Substitutions in a minibinder against Leucine-rich repeat-containing protein 51

The target is isoform 6 of Leucine-rich repeat-containing protein 51, from Tetrapoda.

Target sequence: MVEFQPSVTDLVNEEPRTGLRPLKRSKSGKSLTQSLWLNNNVLNDLRDFNQVASQLLEHPENLAWIDLSFNDLTSIDPVLTTFFNLSVLYLHGNSIQRLGEVNKLAVLPRLRSLTLHGNPMEEEKGYRQYVLCTLSRITTFDFSGVTKADRTTAEVWKRMNIKPKKAWTKQNTL

Starting binder sequence: SEFDVITLPFPASISPEELERQVSEIHKAWQERAKRENLTLFVALIPDPDGSAFLVILTRPLN

Computed backbone of the complex, before any changes:
């Protein structure tokens, strides 16, 4: 269990990102950090996420790192897509069922590091390839760097496994 | 309804292993209490770059 979470030391040793470094706490006592770690909370949904973030953080809109690992989430909640500065998202060790949930994260322009291992969706064929072809901007997936070879493999997999039947209907209407 | 909030500071001198151990024990104790008292519970860790952190315990009654 502990071996599947990055240590505080590992997190400090990542390359610096502009705007990710916390400065100070506000006079109200709320944190100015860009990180919120809610791992191991047995959450089955995120209905309270915005309220929790607002009570703890002066500028929750600036969140760049959210850790939701080891909860009981069954889906990827759209609330996460409202954090446009999000760079790191940990969702490993939840109960997310289907690969298609990843599509929701594609709108996040700055997402670079994602974890999803230890979810039921991991057992679907083409797990890594699907995530990589859907999220073309990530550079780290499941704590492993994304290589050029990985991208090539994912693209080949996409051409052989993802059917364009729904897309041709939209092509005909435009 | 707002959450009741308890904040526990951890100094930068704490080792990562000791921090994880203490956070785990505190979290486990609060999970048991929240079950007994029928509370919604969040346990958040807010790290600072100097290696210090705050553990924040948020509770409110279940609907």
């Amino acid at each position: 269990m502990v071996e599947f979470q990055p240590s505080v030391t590992d997190l400090v040793n990542e390359e610096p990102r502009t705007g990710l470094r916390p400065l100070k706490r506000s006079k109200s006592g709320k944190s100015l950090t860009q990180s919120l770690w809610l791992n191991n909370n047995v959450l089955n949904d995120l209905r309270d996420f915005n309220q929790v973030a607002s009570q703890l953080l002066e500028h929750p809109e600036n969140l760049a790192w959210i850790d939701l690992s080891f909860n009981d989430l069954t889906s990827i909640d759209p609330v996460l897509t409202t954090f446009f500065n999000l760079s790191v998202l940990y969702l490993h060790g939840n109960s997310i069922q289907r690969l298609g949930e990843v599509n929701k994260l594609a709108v996040l322009p700055r997402l670079r590091s994602l974890t999803l291992h230890g979810n039921p969706m991991e057992e679907e064929k083409g797990y890594r390839q699907y995530v990589l072809c859907t999220l073309s901007r990530i550079t780290t997936f499941d704590f492993s760097g994304v290589t050029k070879a990985d991208r090539t493999t994912a693209e080949v997999w996409k051409r052989m496994n993802i059917k364009p039947k729904k897309a041709w209907t939209k092509q005909n209407t435009l | 309804s707002e959450f009741d909030v308890i904040t526990l500071p951890f100094p930068a001198s704490i080792s990562p292993e000791e921090l994880e151990r203490q956070v785990s024990e505190i979290h486990k104790a609060w999970q048991e209490r929240a079950k007994r008292e029928n509370l919604t519970l969040f346990v958040a860790l807010i790290p600072d770059p100097d290696g210090s952190a705050f553990l924040v315990i948020l509770t409110r009654p279940l609907n």

All structures and binding effects described here are computed predictions rather than measurements.

The first design takes the starting binder as its template and changes Phe3 to Tyr and Val5 to Tyr. Phe3, in a loop, lies against target Asp48, Gln51 and Val52, while Val5, in strand 1, grazes target Gln55. In the presence of both substitutions, predicted binding appears unaffected, and the template is kept. Tyr3 adds a hydrogen bond to target Asp48 and Tyr5 pairs with the backbone of target Arg17, but binder Leu58 leaves target Val52, possibly offsetting these gains.

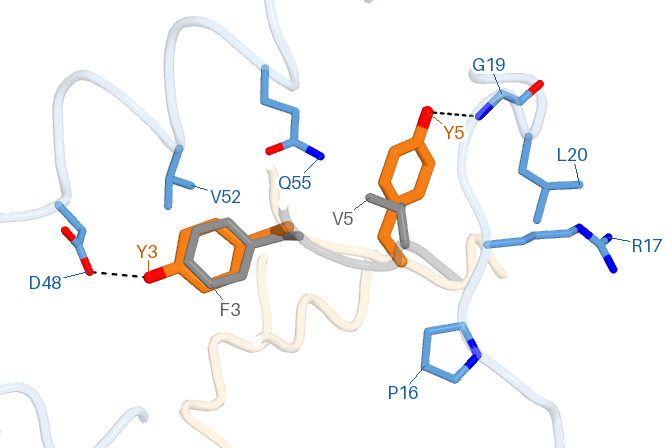
Phe3 to Tyr and Val5 to Tyr, with old side chains gray, new ones orange, and target residues, including Arg17, Asp48 and Gln55, blue. Only one of the repeated predictions is pictured each time, with dashes for its possible hydrogen bonds; the text follows the consensus of the predictions, so the two can differ.

Consider Thr40 to Arg, in strand 2, where the threonine only brushes target Asp48. Relative to the template, predicted affinity is greatly raised, and this design becomes the template. The binder shifts, and Arg40 forms salt bridges with target Asp45 and Asp48 and hydrogen bonds to the backbone of target Asp45 and Arg47. Reaching both carboxylates with a long, positive side chain probably outweighs repulsion from Arg47.

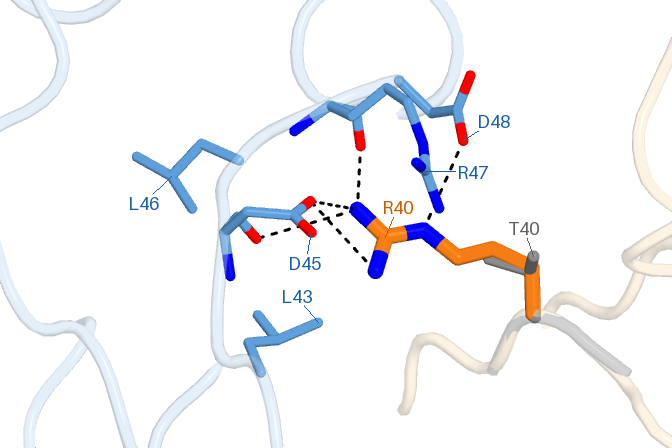
Thr40 to Arg, with target Asp45, Arg47 and Asp48.

Phe3 to Leu is paired with Leu45 to Asp. Besides its packing, Phe3 makes a backbone hydrogen bond to target Gln55, and Leu45, in strand 2, rests on target Trp37 and pairs with its backbone. Should both substitutions be made, recognition of the target is expected to deteriorate, so neither is retained. Leu3 loses the Gln55 bond and the contact with target Asp48. Asp45 keeps its contacts but places a charge against an aromatic ring, so either change could be responsible.

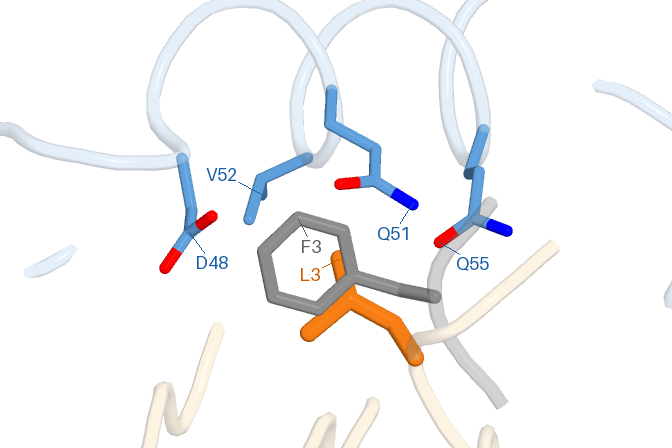
Phe3 to Leu, with target Asp48, Gln51, Val52 and Gln55.

Arg40 to Gly replaces the side chain bridging target Asp45 and Asp48. Following this substitution, the modelled complex is far less stable, and Arg40 stays. Glycine makes no lasting contact, and binder Gln31 leaves target Val42 as the pose moves, supporting the inference that the arginine anchors this region.

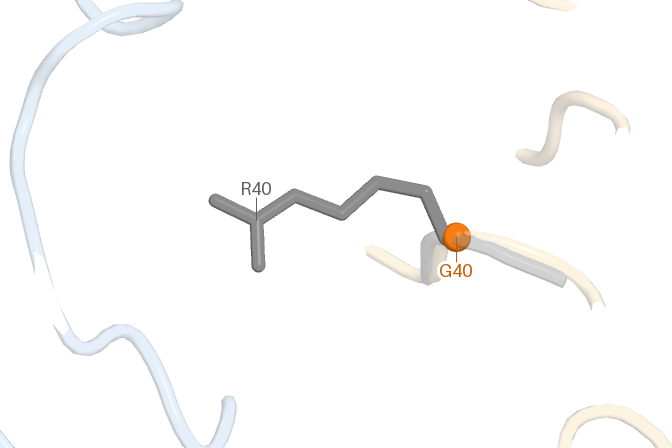
Arg40 to Gly, with no target residue near enough to be drawn.

The next design combines Val43 to Ile with Arg60 to Glu. Val43, in strand 2, bonds through its backbone to target Asn41, and Arg60, in strand 3, forms a salt bridge with target Asp48 and a hydrogen bond to target Gln51. When the pair is tried, modelled binding drops sharply, and the template stands. Ile43 keeps the backbone bond, but Glu60 brings a negative charge beside Asp48, and binder Phe3 and Phe42 lose contacts. Repulsion is the likelier cause, although it is not isolated.

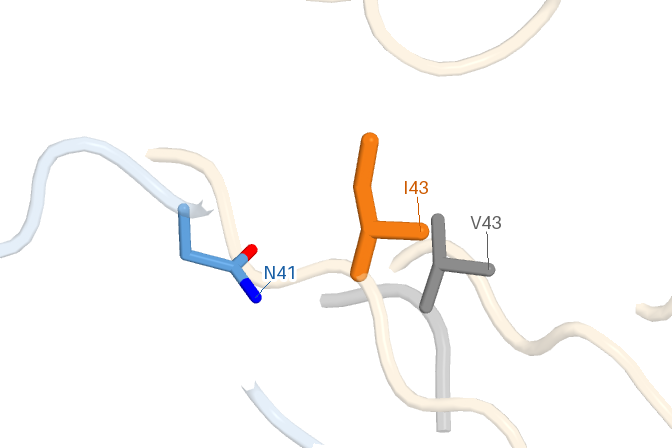
Val43 to Ile, with target Asn41.

Ile6 to Val shortens a strand 1 residue with no persistent target contact. This variant is predicted to leave the binder about as able to bind, and it is not adopted. Although the pose moves, Val6 also stays off the target, which may explain the tolerance.

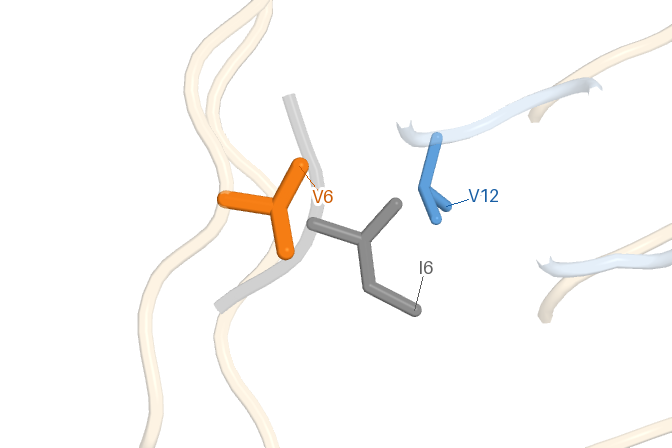
Ile6 to Val, with target Val12.

Ser1 to His accompanies Ser52 to Trp. The backbone of the N-terminal Ser1 bonds to target Gln51, and Ser52, in strand 3, lightly touches target Lys24. In the presence of these substitutions, predicted binding appears greatly diminished, and both are dropped. The variant cannot be placed reliably on the target, so contacts offer no explanation.

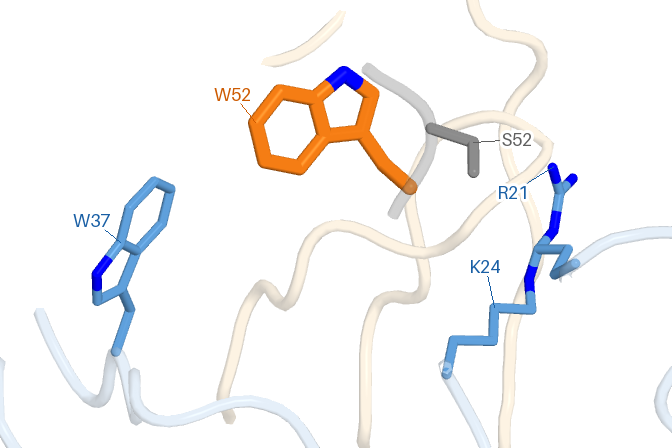
Ser52 to Trp, laid onto the template's pose, with target Arg21, Lys24 and Trp37.

Consider Glu2 to Arg, at a loop position resting against target Gln55. Predicted affinity is neither clearly raised nor lowered, and Glu2 remains. Arg2 meets the same glutamine in a shifted pose, suggesting that this contact depends little on charge.

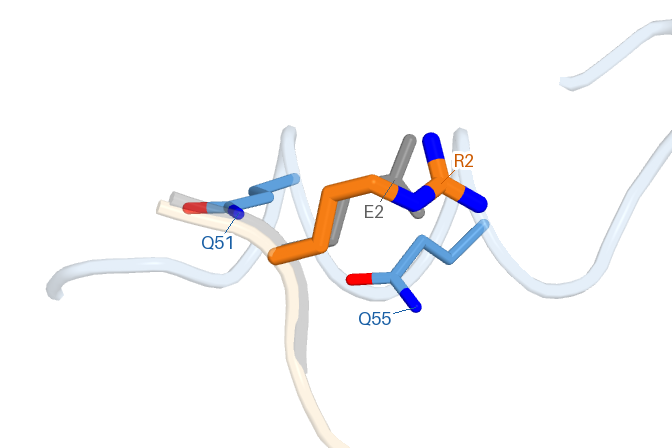
Glu2 to Arg, with target Gln51 and Gln55.

Ile46 to Thr alters a strand 2 residue that sits against target Ser31, Thr33 and Leu56. Should it be made, recognition is expected to continue essentially unaltered, and the template is kept. Of those contacts, Thr46 retains only Thr33. The partly polar surroundings may accommodate a hydroxyl despite the reduced packing.

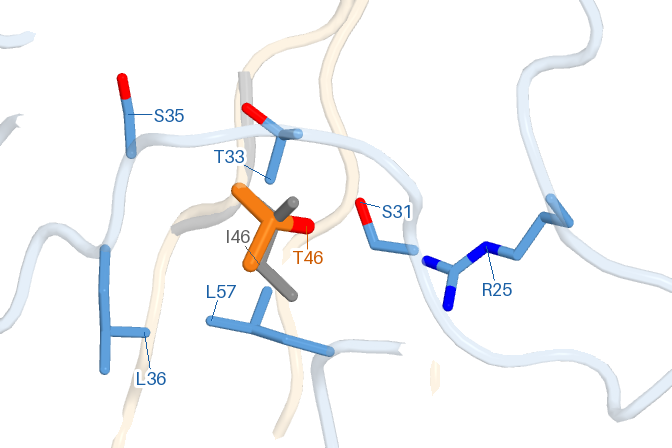
Ile46 to Thr, with target Ser31, Thr33 and Leu36.

His27 to Arg lies in helix 1, where the histidine touches target Asn40 and hydrogen bonds to its backbone. Following this substitution, the modelled complex is more stable, and the design becomes the template. Arg27 preserves both interactions and also bonds to the backbone of target Asn39. Its longer reach and several hydrogen bond donors probably suit the carbonyls of this loop.

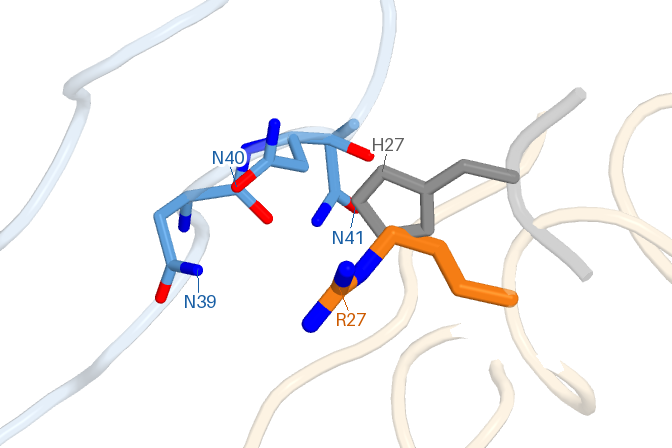
His27 to Arg, with target Asn39, Asn40 and Asn41.

Binder Asp48 to Tyr changes a strand 2 residue that has no regular partner on the target. When it is tried, modelled binding holds steady, and the template is unchanged. Tyr48 hydrogen bonds to target Ser31 and leans on target Thr33, but these additions seem to contribute little by themselves.

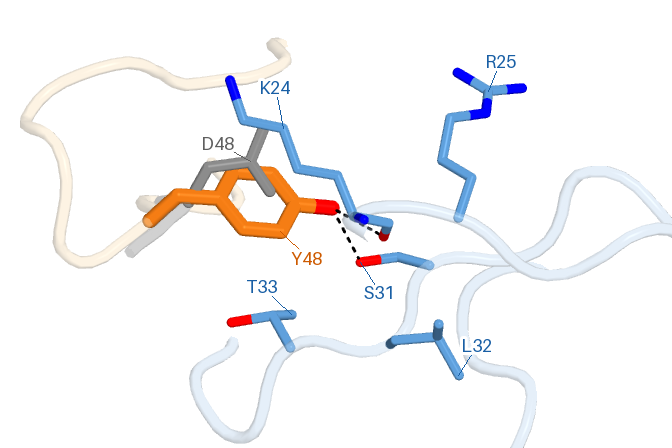
Binder Asp48 to Tyr, with target Lys24, Ser31 and Thr33.

Another design combines Trp30 to Met, Arg40 to His, Pro47 to Phe and Phe54 to Met. Trp30, in helix 1, makes no sustained contact, and Arg40 bridges target Asp45 and Asp48. Pro47, in strand 2, contacts target Thr33, Ser35 and Trp37, and Phe54, in strand 3, touches target Leu23. The variant is predicted to leave the binder less able to bind and is set aside. His40 hydrogen bonds to target Asp48 but forms neither salt bridge, Phe47 keeps only Trp37, and Met54 meets target Arg25. The missing bridges plausibly contribute, though the effects cannot be separated.

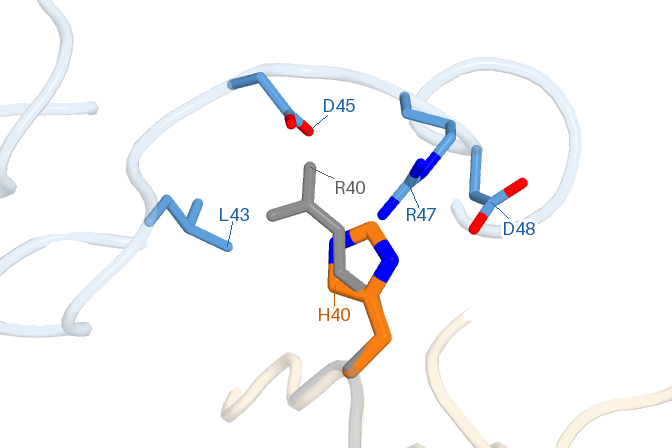
Arg40 to His, with target Asp45, Arg47 and Asp48.

Leu58 to Glu replaces a strand 3 residue nestled against Val52 and Leu56 of a target helix. In the presence of the glutamate, predicted binding appears strongly diminished, and Leu58 is retained. Glu58 only skims the helix, and binder Ser1 and Phe3 lose their hold on target Gln51. A carboxylate is probably costly to bury against this nonpolar patch.

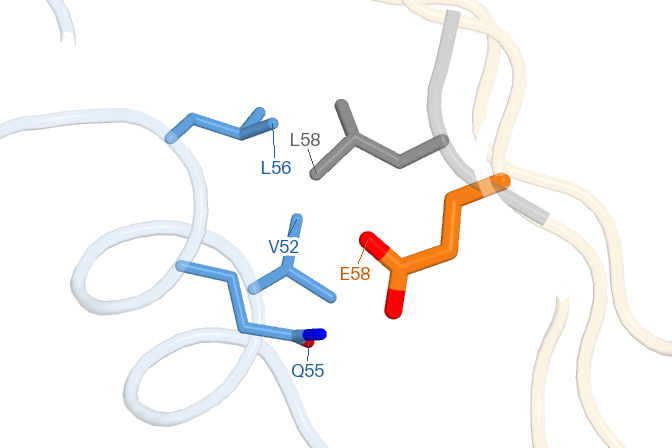
Leu58 to Glu, with target Val52, Gln55 and Leu56.

Consider Phe54 to Asp together with Val56 to Ala, at strand 3 positions touching target Leu23 and Leu56, respectively. Relative to the template, predicted affinity is raised, and both substitutions are carried forward. Ala56 still reaches target Leu56, whereas Asp54 has no stable partner in this design. The contacts do not explain the gain or assign it to either substitution.

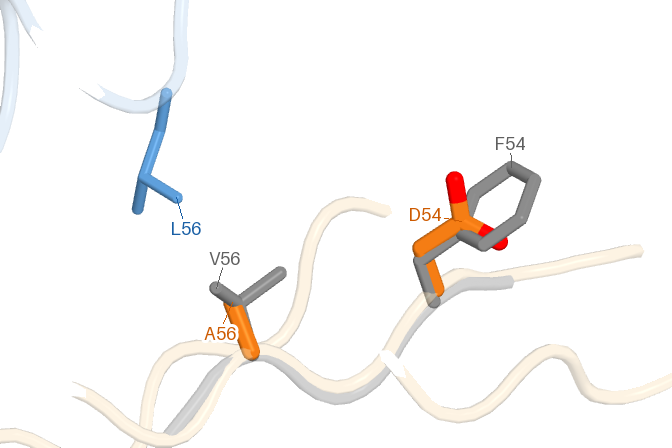
Val56 to Ala and Phe54 to Asp, with target Leu56.

Glu2 to Tyr, Gln31 to Ala, Val43 to Arg and binder Asp48 to Pro are made together. Glu2 touches target Gln55, Gln31 in helix 1 bonds to the backbone of target Asn40, Val43 bonds to target Asn41, and binder Asp48 is unengaged. Should all four be made, recognition is expected to deteriorate, so the template stands. Arg43 adds contacts with Asn41 and Pro48 meets target Lys24, but Ala31 loses the Asn40 bond and binder Arg27 no longer packs there. A looser hold on that loop is one possible cause.

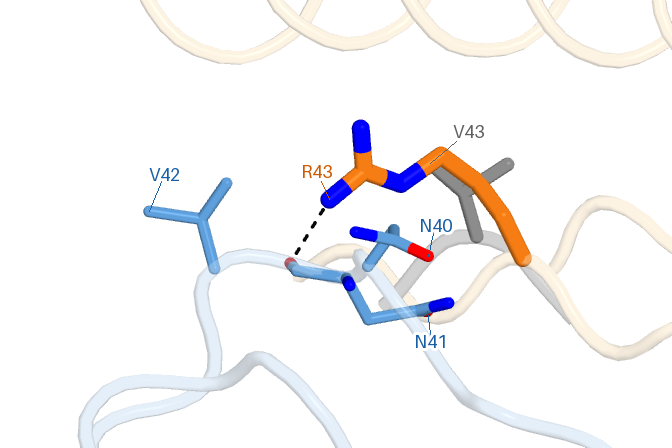
Val43 to Arg, with target Asn40, Asn41 and Val42.

The next design carries Leu8 to Phe in strand 1, Val43 to Ile in strand 2, Pro49 to Asp in a loop and Ile57 to Ala in strand 3. Only Val43 has a consistent partner beforehand, target Asn41. Following these substitutions, the modelled complex is much less stable, and none is kept. Phe8 reaches target Val8 and Leu11, while the binder shifts and loses contacts with target Gln55 and Leu38. Shortening Ile57 might disturb the binder's own packing, but no single cause is established.

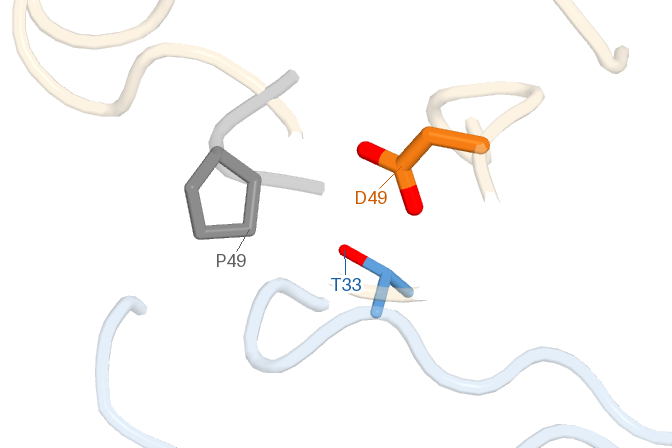
Pro49 to Asp, with target Thr33.

Ser1 to Ala changes the residue whose backbone bonds to target Gln51. When it is tried, modelled binding holds steady, and Ser1 stays. Ala1 makes only glancing contact with Gln51, suggesting that this terminal hydrogen bond is dispensable.

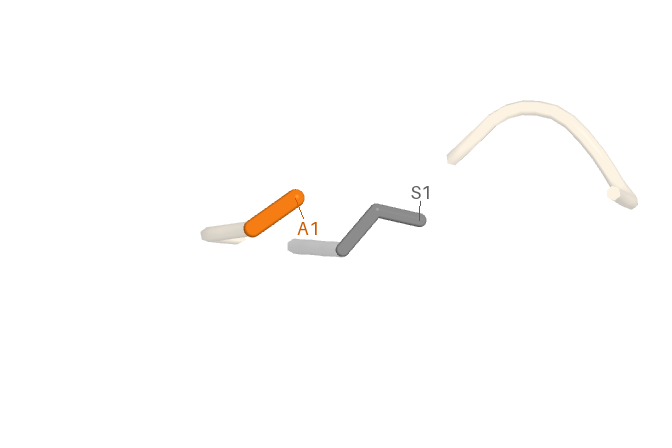
Ser1 to Ala, with no target residue near enough to be drawn.

Ile46 to Leu, binder Asp48 to Tyr, Pro49 to Glu and Arg60 to Lys are combined. In the template, Ile46 touches target Leu56, Arg60 engages target Asp48 and Gln51, and the other two lack lasting contacts. This variant is predicted to leave the binder better able to bind, and it becomes the template. Leu46 fits against target Thr33, Leu36 and Leu56, Tyr48 contacts target Lys24, Ser31 and Thr33, Glu49 grazes target Pro22, and Lys60 preserves the salt bridge. Broader packing may help, but Tyr48 alone is neutral in an earlier template, and the gain belongs to the set.

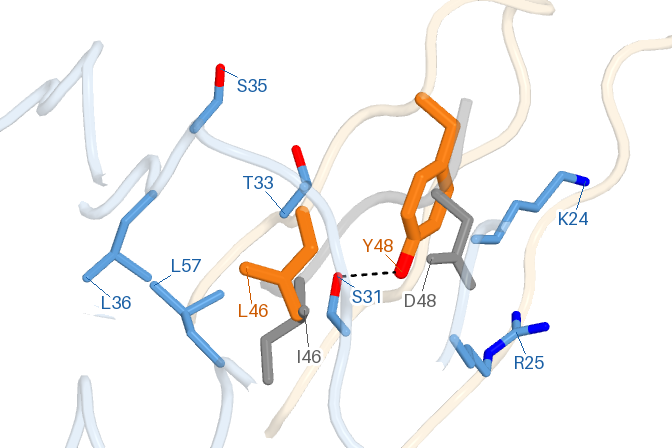
Ile46 to Leu and binder Asp48 to Tyr, with target Lys24, Ser31, Thr33 and Leu36.

This design ranks best overall and is predicted to bind far better than the starting binder, from which it differs by Arg27, Arg40, Leu46, Tyr48, Glu49, Asp54, Ala56 and Lys60. Its interface is modelled with confidence and includes salt bridges from binder Asp50 to target Lys24 and from binder Asp54 to target Arg25.

Final binder sequence: SEFDVITLPFPASISPEELERQVSEIRKAWQERAKRENLRLFVALLPYEDGSADLAILTKPLN

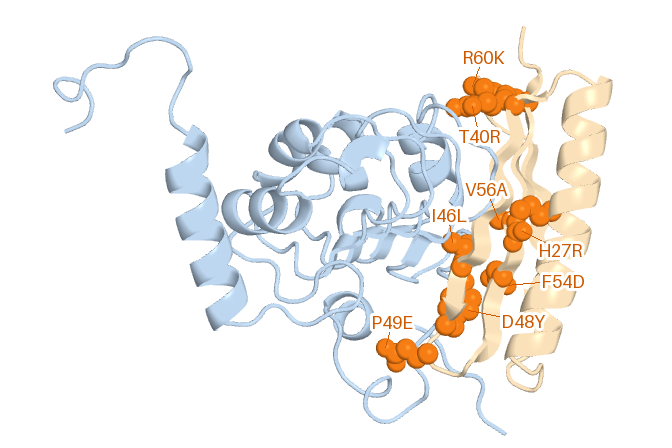
The whole final complex, with the target pale blue, the binder pale orange and side chains that differ from the start as orange spheres.

The predictions favor a binder that meets target Asp45 and Asp48 with positive charge, above all Arg at position 40, supported by Arg or Lys at 60. They also favor long hydrogen bond donors near target Asn40, as with binder Arg27 and Gln31. Nonpolar binder side chains, namely Phe3, Phe42, Leu46, Ala56 and Leu58, cover the surface around target Val52 and Leu56, while binder Leu45 and Pro47 hold strand 2 against target Trp37. Binder positions 1, 2, 6, 46 and 48 tolerate the single substitutions tried. The clearest changes to avoid are removing the arginine at 40 and placing an acid at 58. Acids at 45 and 60 also look unfavorable, although each is seen only alongside another substitution.